The site on the ribonuclease P protein component from Chloroflexota posed a problem of mixed charge. Arginines and a lysine shared the surface with acidic side chains and a few hydrophobic ones, so an antibody Fv had to meet long, flexible, well-hydrated groups of both signs.

Target sequence: MHKKHRLRANADIERLRREGRSQAHPLLVILMLPNDREISRFGFAVGRRIGNAARRNQIKRRMREAVRHRLARQEVSSGWDVLLIARRPIAEASYQQVDEAIGLLLRRAKLVNEGLL

Starting Fv: VH: DVQLQESGPSLVKPSQTLSLTCSVTGDSIRRGYWSWIRKFPGNRLEYMGYVRSLGRTKYNPSLKSRISITRDTSKNQYYLDLNSVTTEDTATYYCANLDRGYWGQGTLVTVSA VL: DIVLTQSPATLSVTPGNSVSLSCRASQSIADLLHWYQQKSHESPRLLIKYATTLQSGIPSRFSGSGSGTDFTLSINSVETEDFGMYFCQQSYKNPETFGGGTKLEIK

Every structure and binding outcome here came from prediction, and nothing was measured. HC and LC mark the antibody's heavy and light chains, each numbered sequentially. Each mutant was made from and compared with the reference, the best design up to that point.

## Mutant 1

LC Y92H scored far below the starting design. In CDR-L3, LC Tyr92 had rested against target Arg107 and made a backbone hydrogen bond to it. With histidine, the Fv could not be placed reliably. Since histidine offers the same backbone, the tyrosine side chain probably mattered.

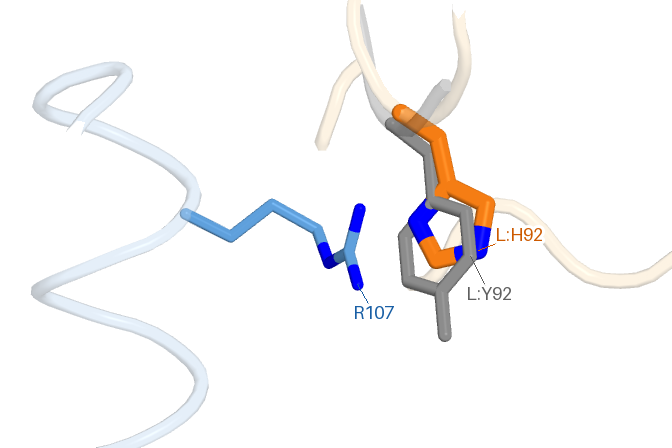
LC Y92H beside target Arg107, with the old side chain gray, the new one orange and the target blue. Only one of the repeated predictions is pictured each time, with dashes for its possible hydrogen bonds; the text follows the consensus of the predictions, so the two can differ.

## Mutant 2

HC D99Y ranked far worse. HC Asp99 in CDR-H3 had only grazed target Lys110, yet the mutant gave no dependable complex. Lost negative charge or added bulk near this basic patch may have been responsible.

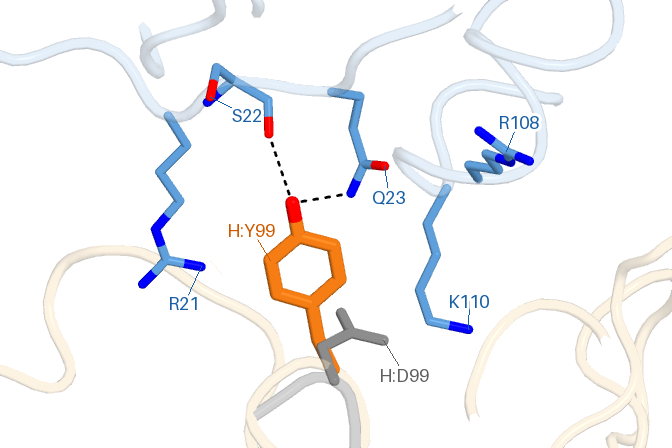
HC D99Y with target Arg21, Gln23, Arg108 and Lys110.

## Mutant 3

LC D31Y + Y92W + E96Q was much less likely to bind, by the model. The replacements removed the carboxylates that had paired LC Asp31 with target Arg108 and LC Glu96 with target Lys110, and enlarged the ring beside target Arg107. No convincing complex emerged, and the effects could not be separated.

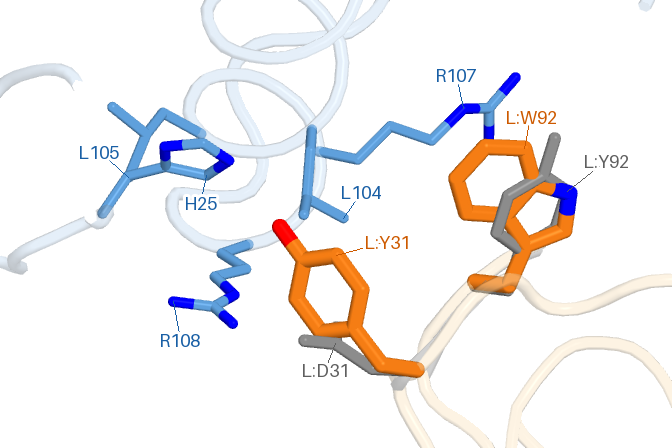
LC D31Y + Y92W laid onto the earlier pose, near target Leu104, Arg107 and Arg108.

## Mutant 4

With HC Y33M + LC N94H, predicted affinity decreased sharply. HC Tyr33 had hydrogen-bonded to the backbone of target Ala109 and Lys110, and LC Asn94 had made a backbone hydrogen bond to target Glu114. Disturbing either site could explain why the mutant's placement was uncertain.

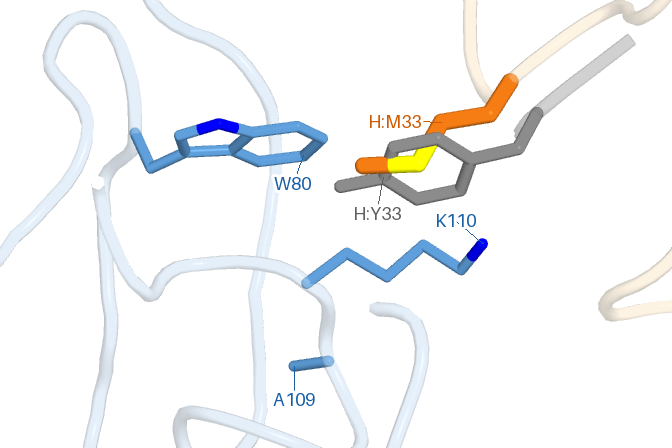
HC Y33M with target Trp80, Ala109 and Lys110.

## Mutant 5

LC Q55M scored about level with the reference and was not kept. Neither glutamine nor methionine at this CDR-L2 position made a lasting contact with the target.

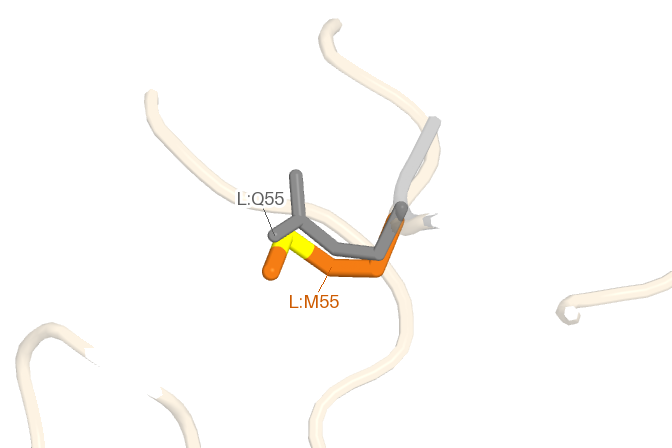
LC Q55M, with no target residue near enough to draw.

## Mutant 6

HC Y33F + LC K93R ranked better and became the reference. Lacking the hydroxyl, HC Phe33 gave up the hydrogen bonds to the target backbone and lay against target Trp80 and Lys110. LC Arg93 made fuller contact with target Glu114, though near the like charge of Arg107.

HC Asp99 also gained a salt bridge to target Arg21, which no longer sat close to HC Arg100, while HC Arg31 lost its hydrogen bond to the target Glu19 backbone. Neither replacement could be credited alone.

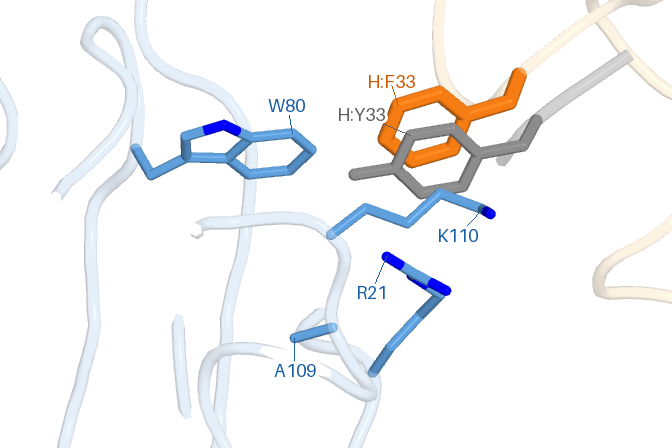
HC Y33F with target Arg21, Trp80, Ala109 and Lys110.

## Mutant 7

HC D99G + LC Y50D was predicted to weaken binding. Glycine lost the salt bridge to target Arg21. LC Asp50 formed one with target Arg108, but surrendered the tyrosine's hydrogen bond to target Gln23 and its ring contacts with both residues. The new ion pair apparently did not repay those losses.

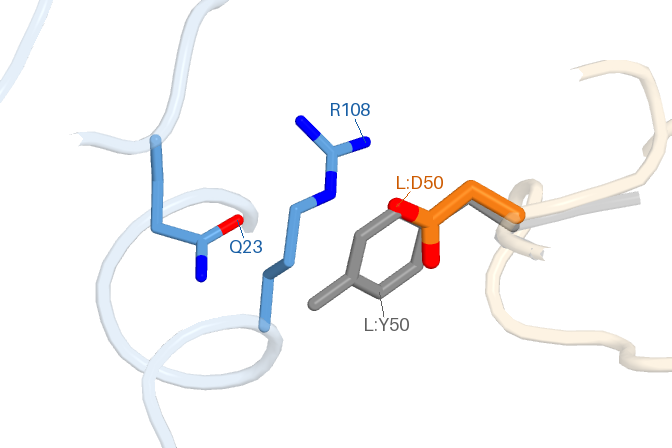
LC Y50D with target Gln23 and Arg108.

## Mutant 8

HC D99F + LC L32T + LC Y92N scored far below the reference and yielded no trustworthy interface. Previously, HC Asp99 had paired with target Arg21, LC Leu32 had leaned on target Arg107 and Arg108, and LC Tyr92 had covered Arg107. Losing both charge and nonpolar surface was a plausible cause.

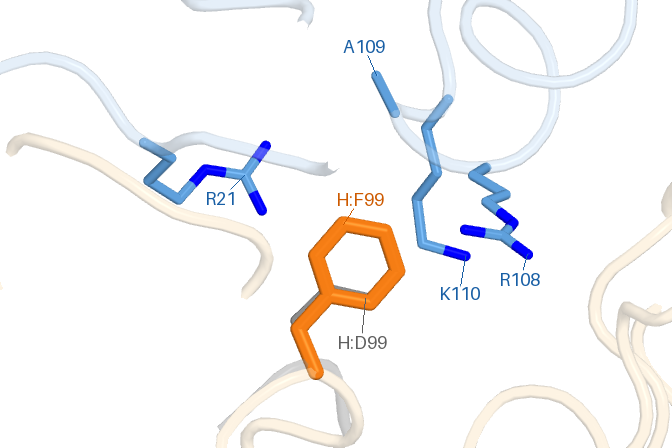
HC D99F laid onto the earlier pose, with target Arg21, Arg108, Ala109 and Lys110.

## Mutant 9

HC F33Q greatly decreased predicted affinity. The phenyl ring had contacted target Trp80 and Lys110, and with glutamine no reliable arrangement was found. This single replacement suggested that a flexible amide was a poor substitute for a ring against the indole and the lysine's hydrocarbon stem.

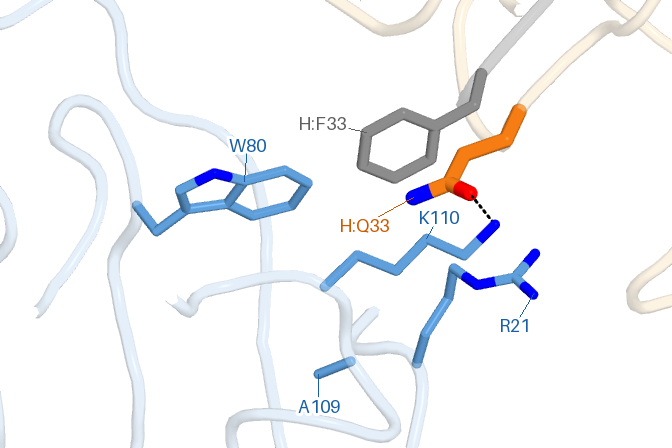
HC F33Q with target Arg21, Trp80, Ala109 and Lys110.

## Mutant 10

HC L54R was predicted to strengthen binding and was carried forward. In CDR-H2, leucine had simply rested on target Asp36. Arginine formed a salt bridge with target Glu38 and a hydrogen bond to the Arg37 backbone, so a long cationic donor seemed to suit this acid-bearing loop. LC Asp31 also picked up contact with target Leu104.

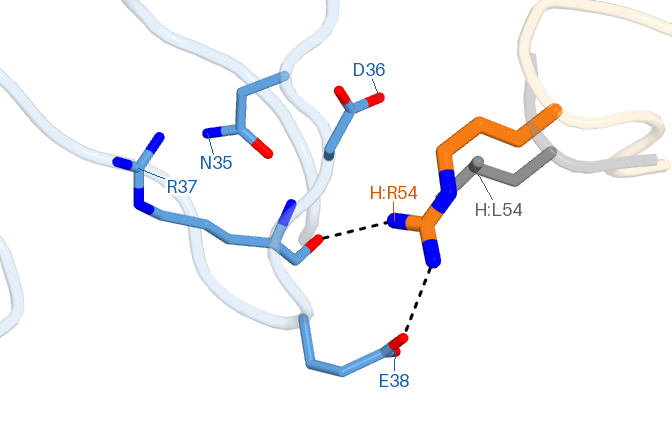
HC L54R with target Asn35, Asp36, Arg37 and Glu38.

## Mutant 11

HC R56H + LC S91F + LC Y92F ranked far worse. Histidine lost the arginine's salt bridge to target Glu38 and its hydrogen bonds to target Ser78. LC Phe91 added contact with target Arg108 and Lys110, and LC Phe92 preserved the tyrosine's interactions. Losing HC Arg56 was the likeliest explanation, though it was not tested alone.

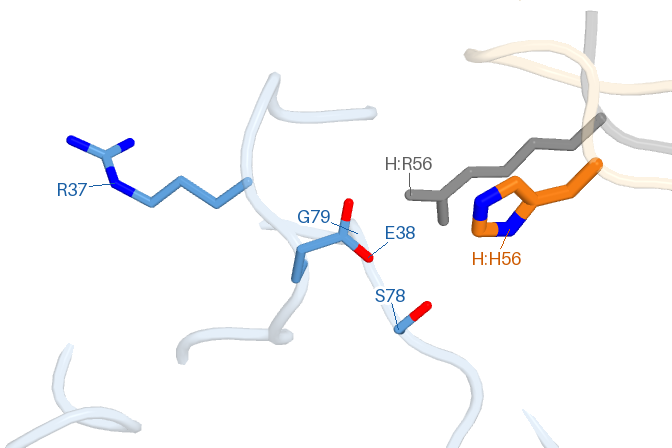
HC R56H with target Arg37, Glu38, Ser78 and Gly79.

## Mutant 12

By the model, HC F33P + LC R93W was far less likely to bind, and its position on the target was unresolved. Proline removed the aromatic ring from target Trp80 and Lys110 and may have distorted CDR-H1. Tryptophan removed a positive charge beside target Glu114.

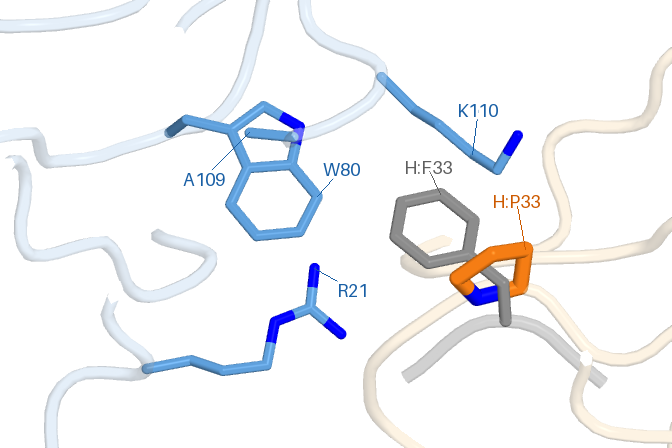
HC F33P with target Arg21, Trp80, Ala109 and Lys110.

## Mutant 13

HC R54L + LC A30S + LC R93L scored below the reference. HC Leu54 only brushed target Asn35 and Asp36, and target Glu38 lost its salt bridges to both HC Arg54 and HC Arg56. LC Leu93 kept little contact with target Glu114, while LC position 30 stayed marginal. The result was consistent with the earlier benefit of HC Arg54.

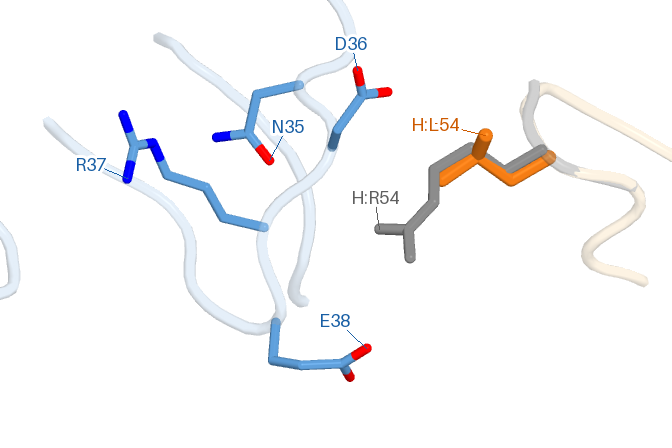
HC R54L with target Asn35, Asp36, Arg37 and Glu38.

## Mutant 14

For LC D31Q + N94R, predicted affinity decreased steeply, and no credible complex remained. Neutral glutamine could not reproduce the salt bridge from LC Asp31 to target Arg108. Arginine may also have upset the backbone hydrogen bond from LC position 94 to target Glu114.

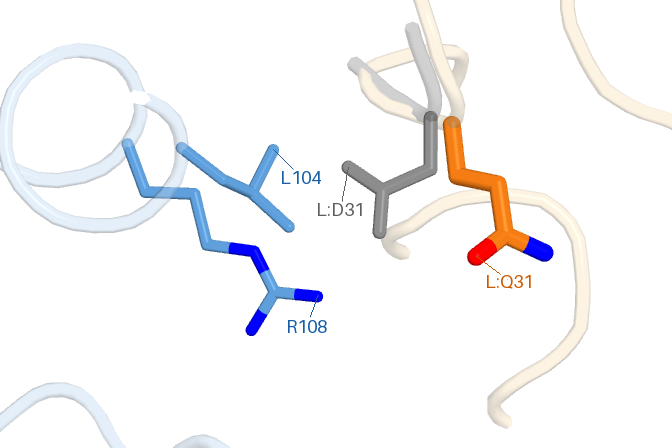
LC D31Q laid onto the earlier pose, with target Leu104 and Arg108.

## Mutant 15

HC G32D + HC G55N + LC Y50F scored above the reference and replaced it. Where glycine had made no stable contact, HC Asp32 formed a salt bridge with target Arg21, and HC Asp27 gained one too. HC Arg31 traded its salt bridge with target Glu19 for a hydrogen bond to that residue's backbone.

LC Phe50 lost the hydrogen bond to target Gln23 but lay against Gln23 and Arg108, and HC Asn55 found no steady partner. The acids around Arg21 offered a reasonable explanation, although no replacement was isolated.

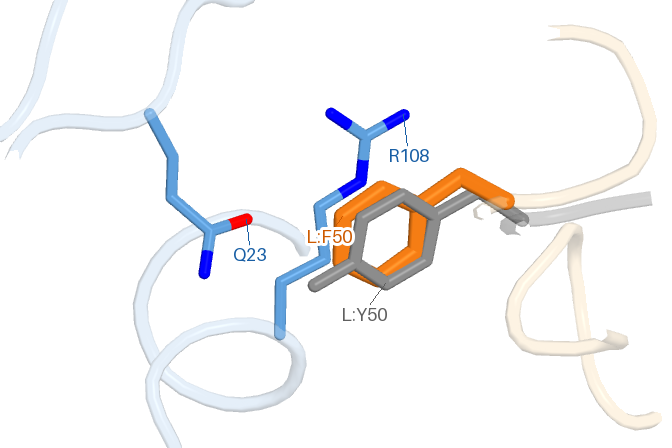
LC Y50F with target Gln23 and Arg108.

## Mutant 16

HC S53P + LC F50Y + LC Y92N ranked worse. Proline kept contact with target Pro34 and added Trp80, and tyrosine restored the hydrogen bond to target Gln23. LC Asn92 retained the backbone hydrogen bond to target Arg107 but lost the ring's packing, which may have outweighed those additions.

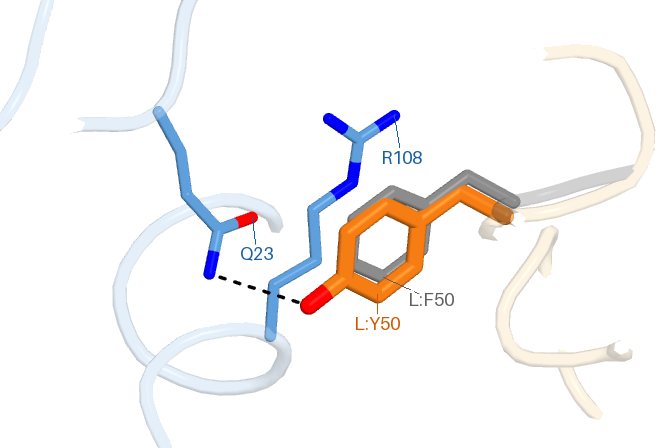
LC F50Y with target Gln23 and Arg108.

## Mutant 17

LC D31P + F50H + Y92F was predicted to weaken binding. Proline still touched target Leu104 but lost the salt bridge to target Arg108. Histidine hydrogen-bonded to Arg108 while leaving target Gln23, and LC Phe92 kept its contacts with target Arg107. The contacts therefore pointed, tentatively, to the first two replacements.

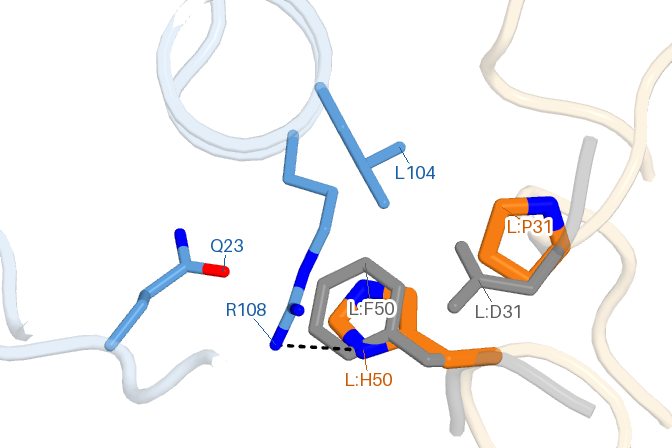
LC F50H + D31P with target Gln23, Leu104 and Arg108.

## The final design and the target's preferences

Mutant 15 was the best design overall and ranked far better than the start. It carried HC G32D + Y33F + L54R + G55N and LC Y50F + K93R.

Final Fv: VH: DVQLQESGPSLVKPSQTLSLTCSVTGDSIRRDFWSWIRKFPGNRLEYMGYVRSRNRTKYNPSLKSRISITRDTSKNQYYLDLNSVTTEDTATYYCANLDRGYWGQGTLVTVSA VL: DIVLTQSPATLSVTPGNSVSLSCRASQSIADLLHWYQQKSHESPRLLIKFATTLQSGIPSRFSGSGSGTDFTLSINSVETEDFGMYFCQQSYRNPETFGGGTKLEIK

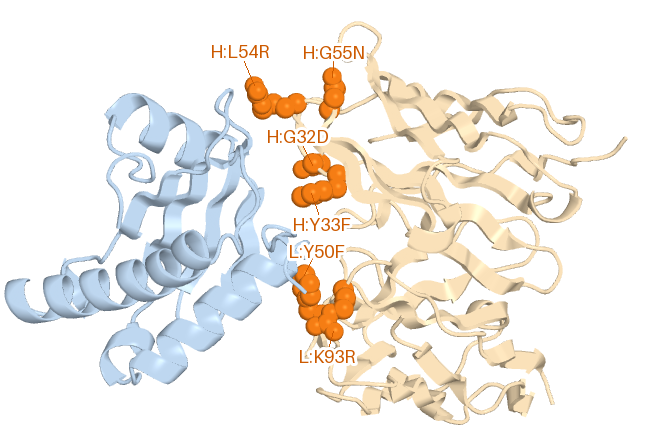
The final complex, with the target pale blue, the binder pale orange and side chains that differ from the start as orange spheres.

The predictions favored matching charge patch by patch. Acids at HC 27 and 32 met target Arg21, those at HC 99 and LC 96 met target Lys110 in the final complex, and LC Asp31 met target Arg108. Arginines at HC 54 and 56 served target Glu38, with HC Arg54 the only gain shown by a single replacement.

Among these charges, the predictions favored hydrophobic surfaces: HC Phe33 against target Trp80 and Lys110, LC Phe50 against target Gln23 and Arg108, and LC Leu32 and Tyr92 against target Arg107. Hydroxyls at HC 33 and LC 50 appeared dispensable.

The clearest things to avoid were glutamine at HC 33, histidine at LC 92 and a bulky ring at HC 99. Every combination that removed LC Asp31 or HC Arg56 also ranked lower, even when it added contacts elsewhere.